# Minibinder substitutions against TsaB

The target was tRNA (adenosine(37)-N6)-threonylcarbamoyltransferase complex dimerization subunit type 1 TsaB, from Desulfobacterales.

Target sequence: MNILAVDTASRSCSVAVLSEQRVLSEISILAKETHSIHLMEMVESAVRRSGVPKQELDGYAVTMGPGSFTGLRIGISTMKGFAEANGKPLVGVSSLDALALSFSFSSIPVCSMLDAGRGEVYFAVYCFQEGVMKTKTREMAASPQQIAADLKEKCLFVGDGSETYRETIRSGCGQNALFSEPSRNSIRAAHVAVLGIERMGRQGITDTELIPHYIRKCDAEHKMGH

Starting binder sequence: SIIEEAKEVLEEFGIEDSENYEELKSVIEFVENIKEFFKENPDASKEEKLDRAKEAKDKILDKMDEGSSEAVKDLLDIHIKVLEFMLDD

Structure prediction before any mutation:
Amino acid sequence: MNILAVDTASRSCSVAVLSEQRVLSEISILAKETHSIHLMEMVESAVRRSGVPKQELDGYAVTMGPGSFTGLRIGISTMKGFAEANGKPLVGVSSLDALALSFSFSSIPVCSMLDAGRGEVYFAVYCFQEGVMKTKTREMAASPQQIAADLKEKCLFVGDGSETYRETIRSGCGQNALFSEPSRNSIRAAHVAVLGIERMGRQGITDTELIPHYIRKCDAEHKMGH
Amino acid sequence: SIIEEAKEVLEEFGIEDSENYEELKSVIEFVENIKEFFKENPDASKEEKLDRAKEAKDKILDKMDEGSSEAVKDLLDIHIKVLEFMLDD
Repeated sequence: MNILAVDTASRSCSVAVLSEQRVLSEISILAKETHSIHLMEMVESAVRRSGVPKQELDGYAVTMGPGSFTGLRIGISTMKGFAEANGKPLVGVSSLDALALSFSFSSIPVCSMLDAGRGEVYFAVYCFQEGVMKTKTREMAASPQQIAADLKEKCLFVGDGSETYRETIRSGCGQNALFSEPSRNSIRAAHVAVLGIERMGRQGITDTELIPHYIRKCDAEHKMGH
Repeated sequence: SIIEEAKEVLEEFGIEDSENYEELKSVIEFVENIKEFFKENPDASKEEKLDRAKEAKDKILDKMDEGSSEAVKDLLDIHIKVLEFMLDD
């Protein structure tokens, strides 16, 4: 099974082609421009470098959120275009899940965190046991101050939200906050593909309606929910 | 329908911005048009398929207010680039 996967949920942009469980090509950038400018060139290069003919792609995986609504639309529209062009399945995966998978051998909880703007992050907390996800909290949006105030035990903070709010989190929960190196804080499209393959195989279902996963209410309402 | 389901999801999460809904509706309309054309014309040439996609894009953009059309144009241009890549030999 040959899978093309894309992530555009944040400022990073990642494309990968996998065959079975092996990464054949993966291209990632940290973008300064909208992803519409560079994504298609990255996809073309990744497919060519993988050695997989484009007609032999068996399916597509894309992050559906949480994340930047503008960024997510670009990735989802691109992957819909591919899926429609060759009549192959497309599945959406959680951006937070894909980010957390890079840390699946952590012995402490992993807080996967994407910058949501306006002083908030999208986050969920994961507990893994030897590469297997055992528990995951609900995906939520909150201030990093609130997340730090609620922390009761050691936690590994990962993702671009953990970079943006590192000092806030450290100030709020001290020695309990551990941080990943910045070089590991971007979503890898290879993990989007792995999660996509798992979802396709488990249900035998294709997502026909891909809408960015939006977990934030309007500004007035979410502030009143305190 | 896909459009109605998308609208319900946007409303459930408090997203009532009509521009985001219209963008999604436009992309779905384009994809459905192209899918129907390819099903009805399996022997169409690469040029005929791309010309139909460009015509569908132009028709959709002609129906839109000037302020909304730029973002939709970018998304539809992406779909046409994907189509061109997939149709190349």

All structures and outcomes here were computed, and none rests on a measured affinity.

## Helix 2 and the helix 4 aromatic site

Candidate 1 carried Lys35Gly in binder helix 2 and came out far ahead of the starting design in the prediction. Both lysine and glycine only grazed target Glu84, but the binder repositioned. Its Leu10 met target Tyr214 and its Leu24 met target Phe69 and Arg73, while its His79 and Val82 left target Ser77 and Thr78, respectively. Removing the long side chain may have let helix 2 settle differently. This became the parent sequence, the running best on which new candidates were built.

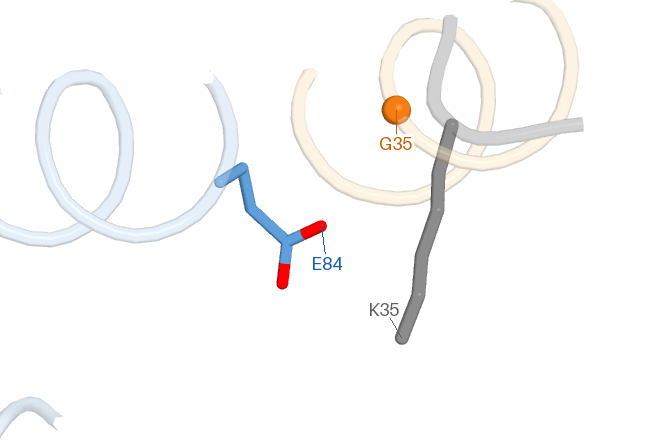
Lys35Gly beside target Glu84, with the old side chain in gray, the new residue in orange and the target in blue. Dashes in these pictures mark polar contacts in a single prediction; only those that persist from model to model count as bonds in the text.

Candidate 2, Phe85Tyr in helix 4, was predicted to diminish binding sharply. The phenylalanine had rested against target Met40, Glu44, Val47, Lys54 and Phe82. Tyrosine lost Val47, and the binder moved, taking its Leu24 off target Phe69 and Arg73. A hydroxyl can be awkward to accommodate beside nonpolar side chains, though the size of the loss may have reflected the wider movement. The substitution was dropped.

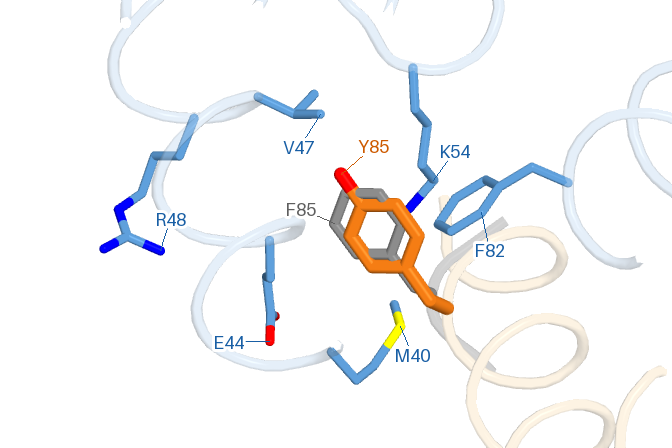
Phe85Tyr among target Met40, Glu44, Val47, Lys54 and Phe82.

## Helix 1 and the face of helix 4

Candidate 3 combined Leu10Phe + Ile34Met and was predicted to boost binding. In helix 1, position 10 exchanged target Tyr214 for Phe69 and Leu72, nonpolar partners suited to an aromatic ring. As the binder shifted, its Ile2 reached target Met64 and Leu90, and its Glu5 formed a salt bridge with target Arg199. Position 34 had no lasting target contact before or after. The new seating of helix 1 plausibly explained the gain, although neither substitution was tested alone. Both entered the parent sequence.

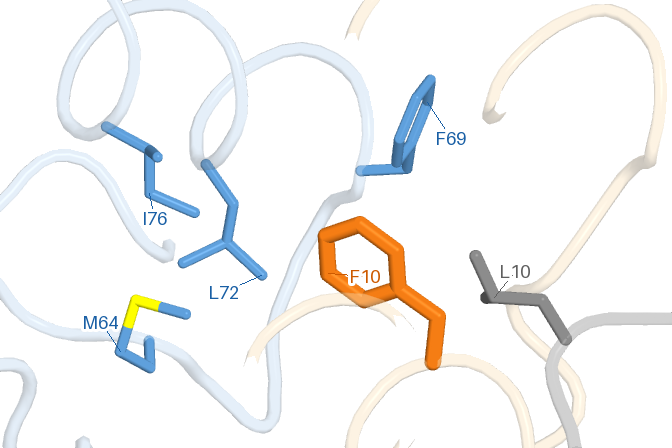
Leu10Phe near target Met64, Phe69, Leu72 and Ile76, with the old binder laid onto the new pose.

With Glu5Trp + Leu75Gln + Phe85Arg, candidate 4 fell far behind in the prediction and was discarded. It could not be placed reliably on the target, so its contacts were unknown. In the parent sequence, Glu5 had paired with target Arg199, Leu75 had lain against target Arg73 and Ile74, and Phe85 had touched target Val47 and Phe82, among others. Removing the acid and making those hydrophobic positions polar or charged could each have contributed.

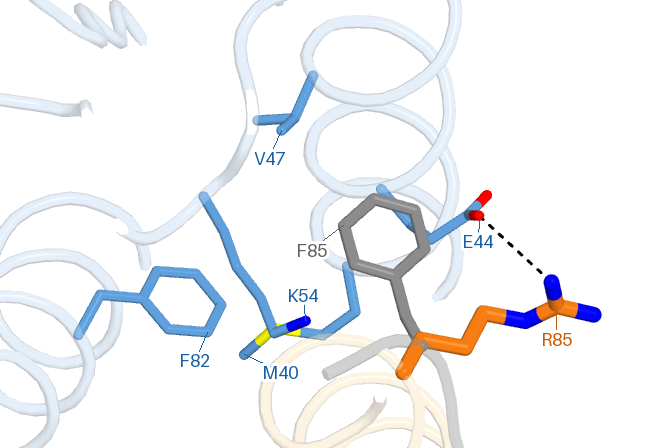
Phe85Arg with target Met40, Glu44, Val47, Lys54 and Phe82.

Candidate 5 introduced Lys81Tyr + Leu83Asn in helix 4 and came out behind in the prediction. Where binder Lys81 had touched target Met40, tyrosine also reached Ile37 and hydrogen-bonded to Glu44. Position 83 stayed at the fringe of target Ala85, and binder His79 lost target Gly81. The added contacts did not explain the result; asparagine's poor helix propensity may have outweighed them. The parent sequence stayed as it was.

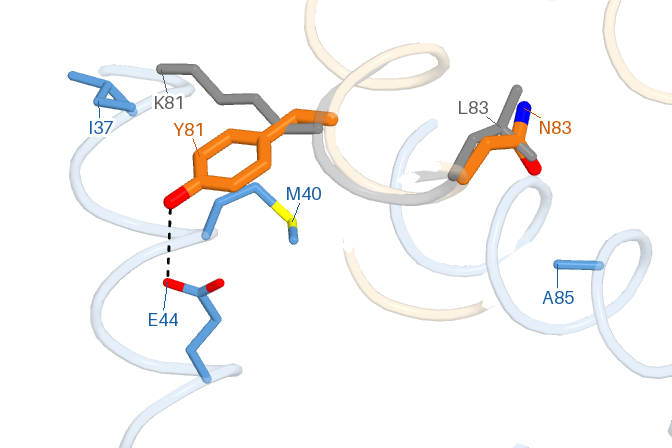
Lys81Tyr + Leu83Asn with target Ile37, Met40, Glu44 and Ala85.

## Helices 1 and 2 along the target surface

For candidate 6, Ile2Phe + Glu23Gln, predicted binding was essentially unchanged. The larger residue at position 2 kept target Met64 and Leu90 and added Val62 and Ile76. Neutral glutamine at position 23 gave up the salt bridge to target Arg73, although the backbone of binder Ala71 gained a hydrogen bond to that arginine. Gains and losses may have cancelled, or neither mattered much. The pair was not kept.

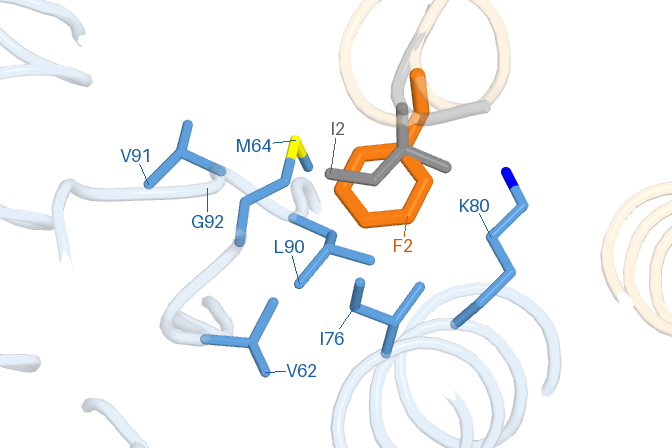
Ile2Phe among target Val62, Met64, Ile76 and Leu90.

Candidate 7 tested Phe13Met alone and came out level in the prediction. The helix 1 phenylalanine had contacted target Pro66, Tyr122, Glu139 and Met140. Methionine retained Pro66 and Tyr122 and traded the others for Gly67 and Leu72. A flexible hydrophobic chain apparently served as well as a ring here, and the parent sequence retained Phe13.

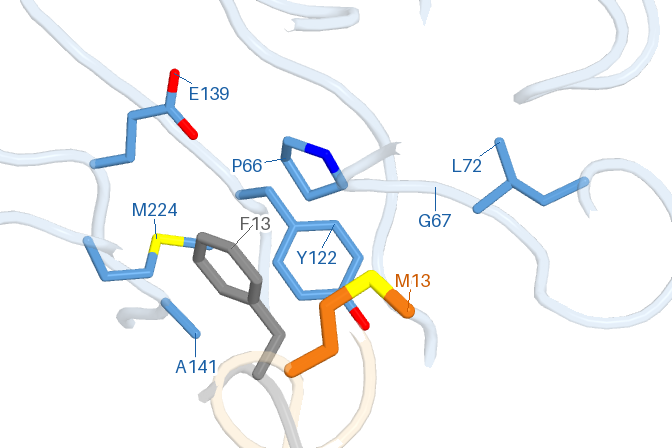
Phe13Met near target Pro66, Gly67, Leu72, Tyr122 and Glu139.

Glu5Asp + Phe13Thr + Ile28Val, candidate 8, was predicted to diminish binding greatly. Each substitution shortened a side chain. Aspartate lost the salt bridge to target Arg199, threonine left the target's Pro66 and Tyr122 patch, and valine no longer reached target Ser77 and Lys80. Binder Val9 and Ile15 returned to target Ile211 and Tyr214, their partners in the starting design. Side-chain reach may have mattered for holding the newer pose, but the individual effects could not be separated. All were dropped.

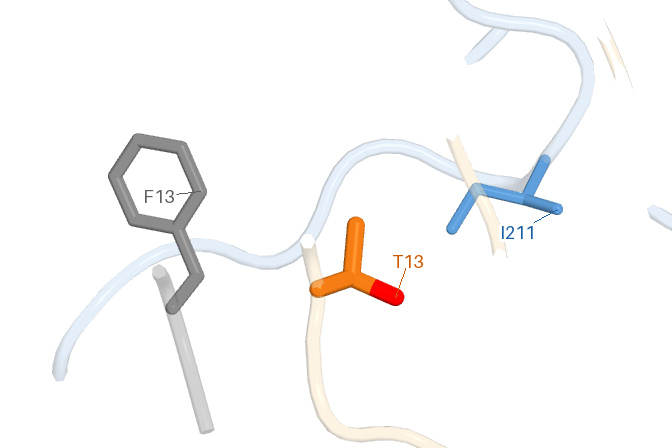
Phe13Thr with target Ile211, the old binder superimposed on the new pose.

Candidate 9, Gly35Asp, came out far behind in the prediction. Glycine had sat just within reach of target Glu84, whereas the aspartate variant gave no trustworthy bound arrangement. Charge repulsion was one possible cause. Since positively charged lysine had also fared much worse than glycine, however, a lack of room for a side chain fitted both results better. Gly35 stayed.

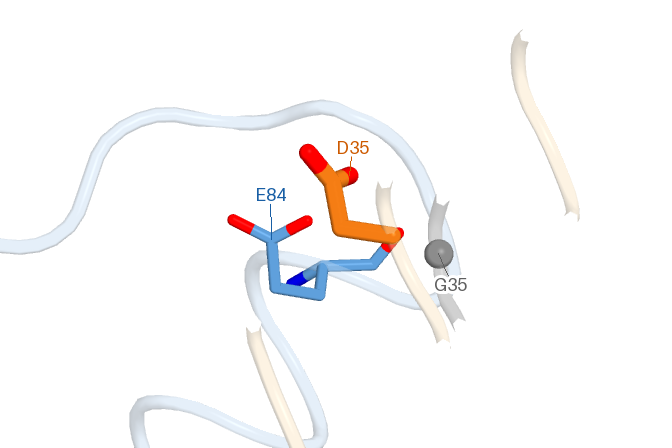
Gly35Asp beside target Glu84, with the variant laid onto the earlier design's pose.

## Nonpolar contacts around target Phe82 and Pro66

In candidate 10, Ile2Val + Val82Ala was predicted to diminish binding substantially. Valine at position 2 lost target Met64 and Leu90. Alanine at position 82 kept target Gly81 and Phe82 but exchanged Met40 for Thr78. The binder slid toward target Ile211 and Tyr214, and its Glu5 parted from target Arg199. Trimming hydrophobic side chains on both helices probably loosened the fit, and neither substitution was retained.

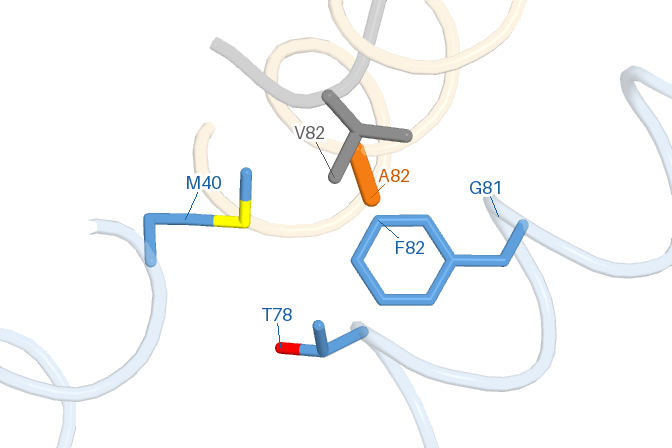
Val82Ala with target Met40, Thr78, Gly81 and Phe82.

Candidate 11 carried Phe13Met + Ile15Leu + Val31Ile and roughly tied with the parent sequence in the prediction. Methionine again held target Pro66 and Tyr122, gaining Gly67 while losing Glu139 and Met140. Binder loop position 15 made only glancing contact with either side chain. Isoleucine at position 31 added target Gly81 to Lys80 and Glu84. These exchanges preserved hydrophobic character and approximate size, which may be why they were tolerated. None was adopted from this candidate.

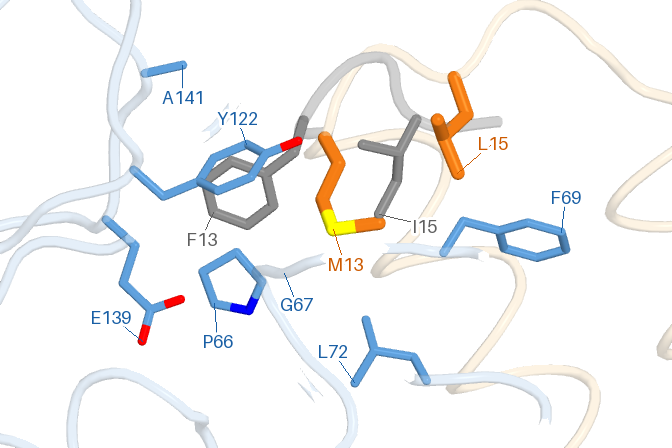
Phe13Met + Ile15Leu near target Pro66, Gly67, Phe69 and Tyr122.

Candidate 12, Ala6Val + Glu12Ala + Phe13Met, came out ahead in the prediction. Valine at position 6 settled against target Met64, which alanine had only brushed, while binder Ile2 let go of it. Glu12Ala removed an acid from the vicinity of target Glu139. Methionine kept the phenylalanine's partners, target Pro66, Tyr122, Glu139 and Met140, and added Ala141. Because Phe13Met alone had been neutral, the gain probably required at least one of its companions, through fuller packing or reduced charge repulsion. All three were carried into the parent sequence.

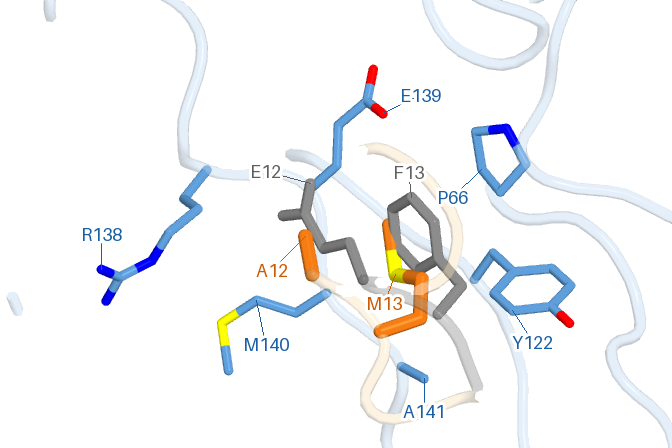
Glu12Ala + Phe13Met with target Pro66, Tyr122, Glu139, Met140 and Ala141.

## The binder's C-terminal end near target Lys54

Ile2Ser + Gly35Ala + Phe85Trp put candidate 13 far behind in the prediction. Tryptophan kept all of the phenylalanine's partners and added target Val43. Serine, however, lost the isoleucine's contacts with target Ile76 and Leu90, and alanine at position 35 made no steady contact. The binder moved, separating its Glu5 from target Arg199 and its Val6 from target Met64. Weaker anchoring of helix 1 was a plausible cause, though added bulk at position 35 or 85 could also have contributed. The candidate was set aside.

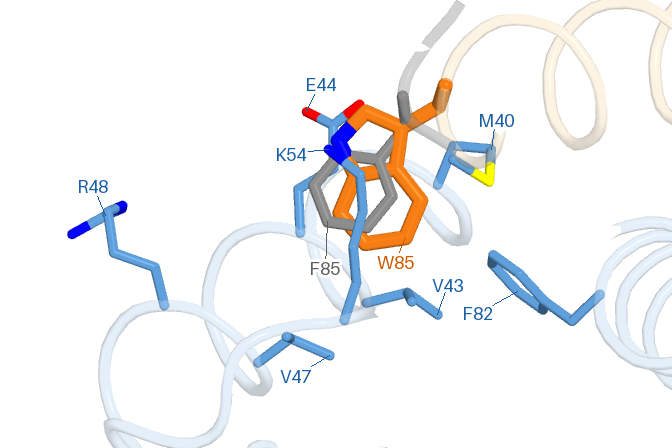
Phe85Trp among target Met40, Val43, Glu44, Val47, Lys54 and Phe82.

Candidate 14 combined Ile15Gln + Phe85Tyr + Asp88Gly and left predicted binding about the same. Glutamine lost target Tyr122, tyrosine again lost target Val47, and glycine preserved a backbone hydrogen bond to target Lys54. Unlike in candidate 2, the binder stayed in place. The cost of Phe85Tyr therefore seemed to depend on the surrounding sequence, perhaps because helix 1 was now better seated. The parent sequence was unchanged.

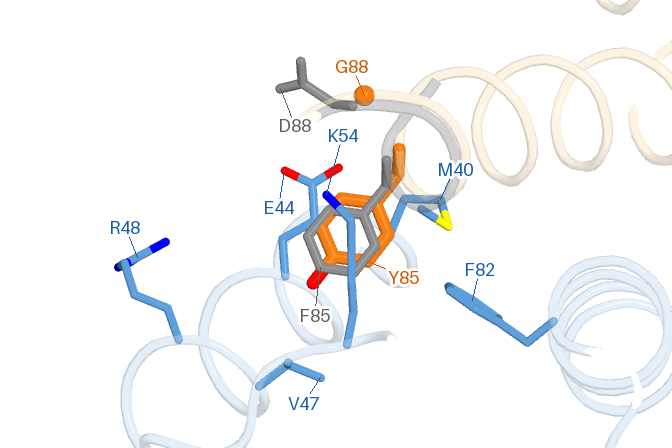
Phe85Tyr + Asp88Gly with target Met40, Glu44, Val47, Lys54 and Phe82.

Asp88Gly on its own, candidate 15, came out even in the prediction. Both residues hydrogen-bonded to target Lys54 through the backbone. Such a bond does not call for a particular side chain, which probably explained why the carboxylate was dispensable in this loop. Asp88 was kept.

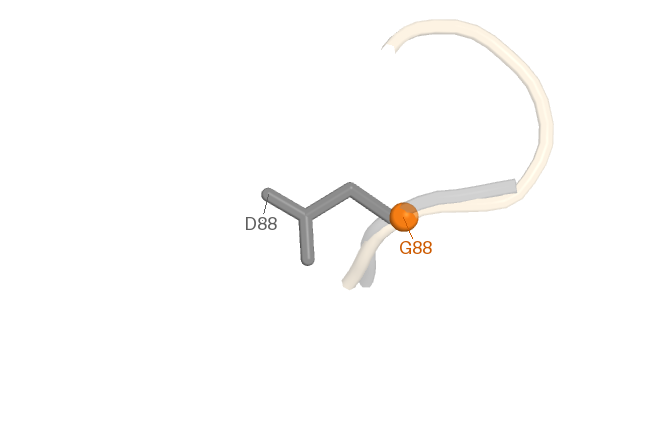
Asp88Gly, with no target residue near enough to be drawn.

## Around target Phe69 and Lys80

Candidate 16, Phe10Gly, made no appreciable difference to predicted binding. Removing the ring erased its contacts with target Phe69 and Leu72, while binder Val6 picked up target Ile76. The contacts did not fully explain this tolerance. Although Phe10 had arrived with an earlier gain, the rest of helix 1 was apparently able to hold the pose without it. The glycine was not carried forward.

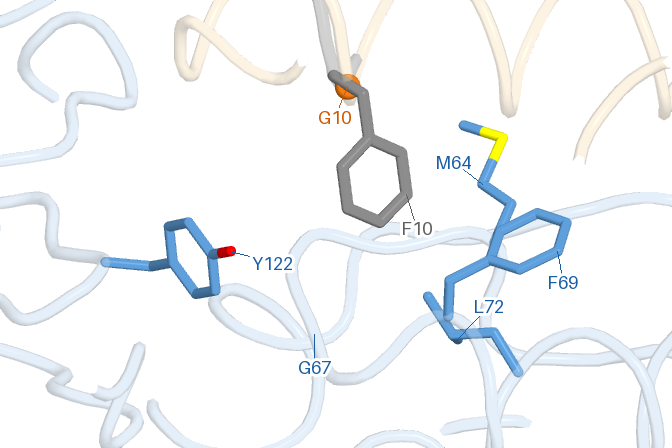
Phe10Gly near target Met64, Gly67, Phe69, Leu72 and Tyr122.

Candidate 17 introduced Ile15Phe + Ile28Ser + Glu32Gln and was predicted to diminish binding severely. Position 15 moved from target Tyr122 to Tyr214. In helix 2, serine only skimmed target Lys80, where isoleucine had covered Ser77 and Lys80, and glutamine lost the glutamate's salt bridge to the same lysine. Binder Ile2 also left target Ile76 and Leu90 as the pose changed. Losing both packing and charge pairing at target Lys80 may have released the binder, or the new ring may have drawn it away. None of the substitutions was kept.

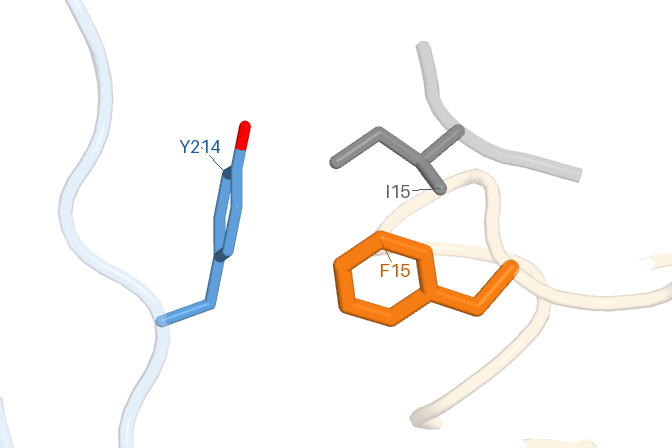
Ile15Phe beside target Tyr214, with the old binder overlaid on the new pose.

With Phe10Trp + Val27Thr + Phe85Tyr, candidate 18 came out behind in the prediction. Tryptophan retained target Phe69 and Leu72, position 27 remained at the edge of target Ser77, and tyrosine once more lost target Val47. Binder Glu5 and Val6 left target Met64 as binder Val9 reached it, and target Ile76 passed from binder Ile2 to Leu24. The larger ring may have disturbed helix 1, but its effect was not isolated. The parent sequence stood.

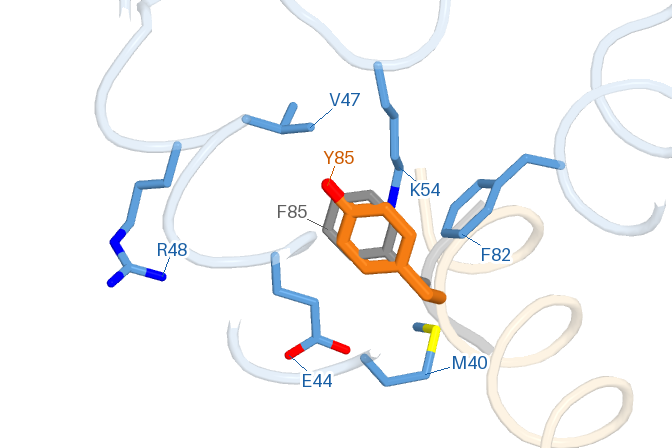
Phe85Tyr with target Met40, Glu44, Val47, Arg48, Lys54 and Phe82.

## The whole interface

The best design was candidate 12, which came out far ahead of the start in the prediction and had a confidently modelled interface. It carried Ala6Val + Leu10Phe + Glu12Ala + Phe13Met + Ile34Met + Lys35Gly.

Final binder sequence: SIIEEVKEVFEAMGIEDSENYEELKSVIEFVENMGEFFKENPDASKEEKLDRAKEAKDKILDKMDEGSSEAVKDLLDIHIKVLEFMLDD

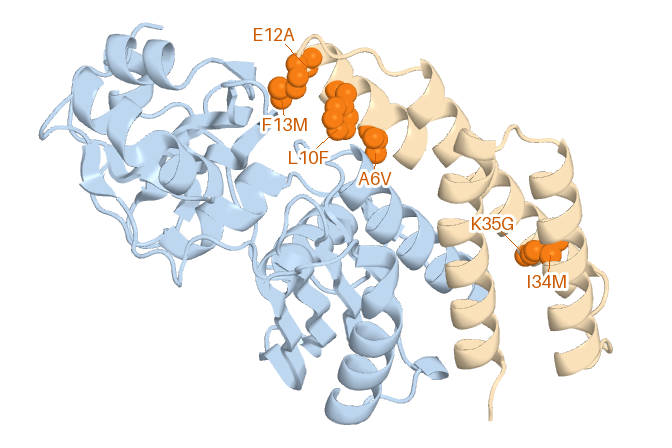
The final complex, with the target in pale blue, the binder in pale orange and side chains that differ from the start as orange spheres.

On binder helix 1, the predictions favored substantial hydrophobic residues: Ile2 against target Ile76 and Leu90, Val6 against target Met64, and methionine or phenylalanine at position 13 against target Pro66 and Tyr122. They also favored designs with Glu5 reaching target Arg199, and possibly no acid at position 12. Binder Phe10 and Asp88 could each lose their side chain at little predicted cost.

On helix 2, the clearest preference was for glycine at position 35. The favored designs also placed binder Leu24 on target Phe69 and Arg73, and binder Ile28, Val31 and the acidic Glu32 around target Lys80. On helix 4, they kept a nonpolar face, including Leu75 on target Ile74, and Val82 and Phe85 around target Met40 and Phe82. Phenylalanine was the safest choice at position 85, as candidates with tyrosine ranged from level to far behind.

The predictions argued against lysine or aspartate at position 35. They also disfavored combinations that shortened binder positions 2, 5, 13, 28 or 82, or put glutamine at 75 and arginine at 85, although those substitutions were never tested singly. Extra contacts alone did not reliably help; the predictions favored designs that kept helix 1 near target Met64 and Pro66 while helices 2 and 4 stayed seated.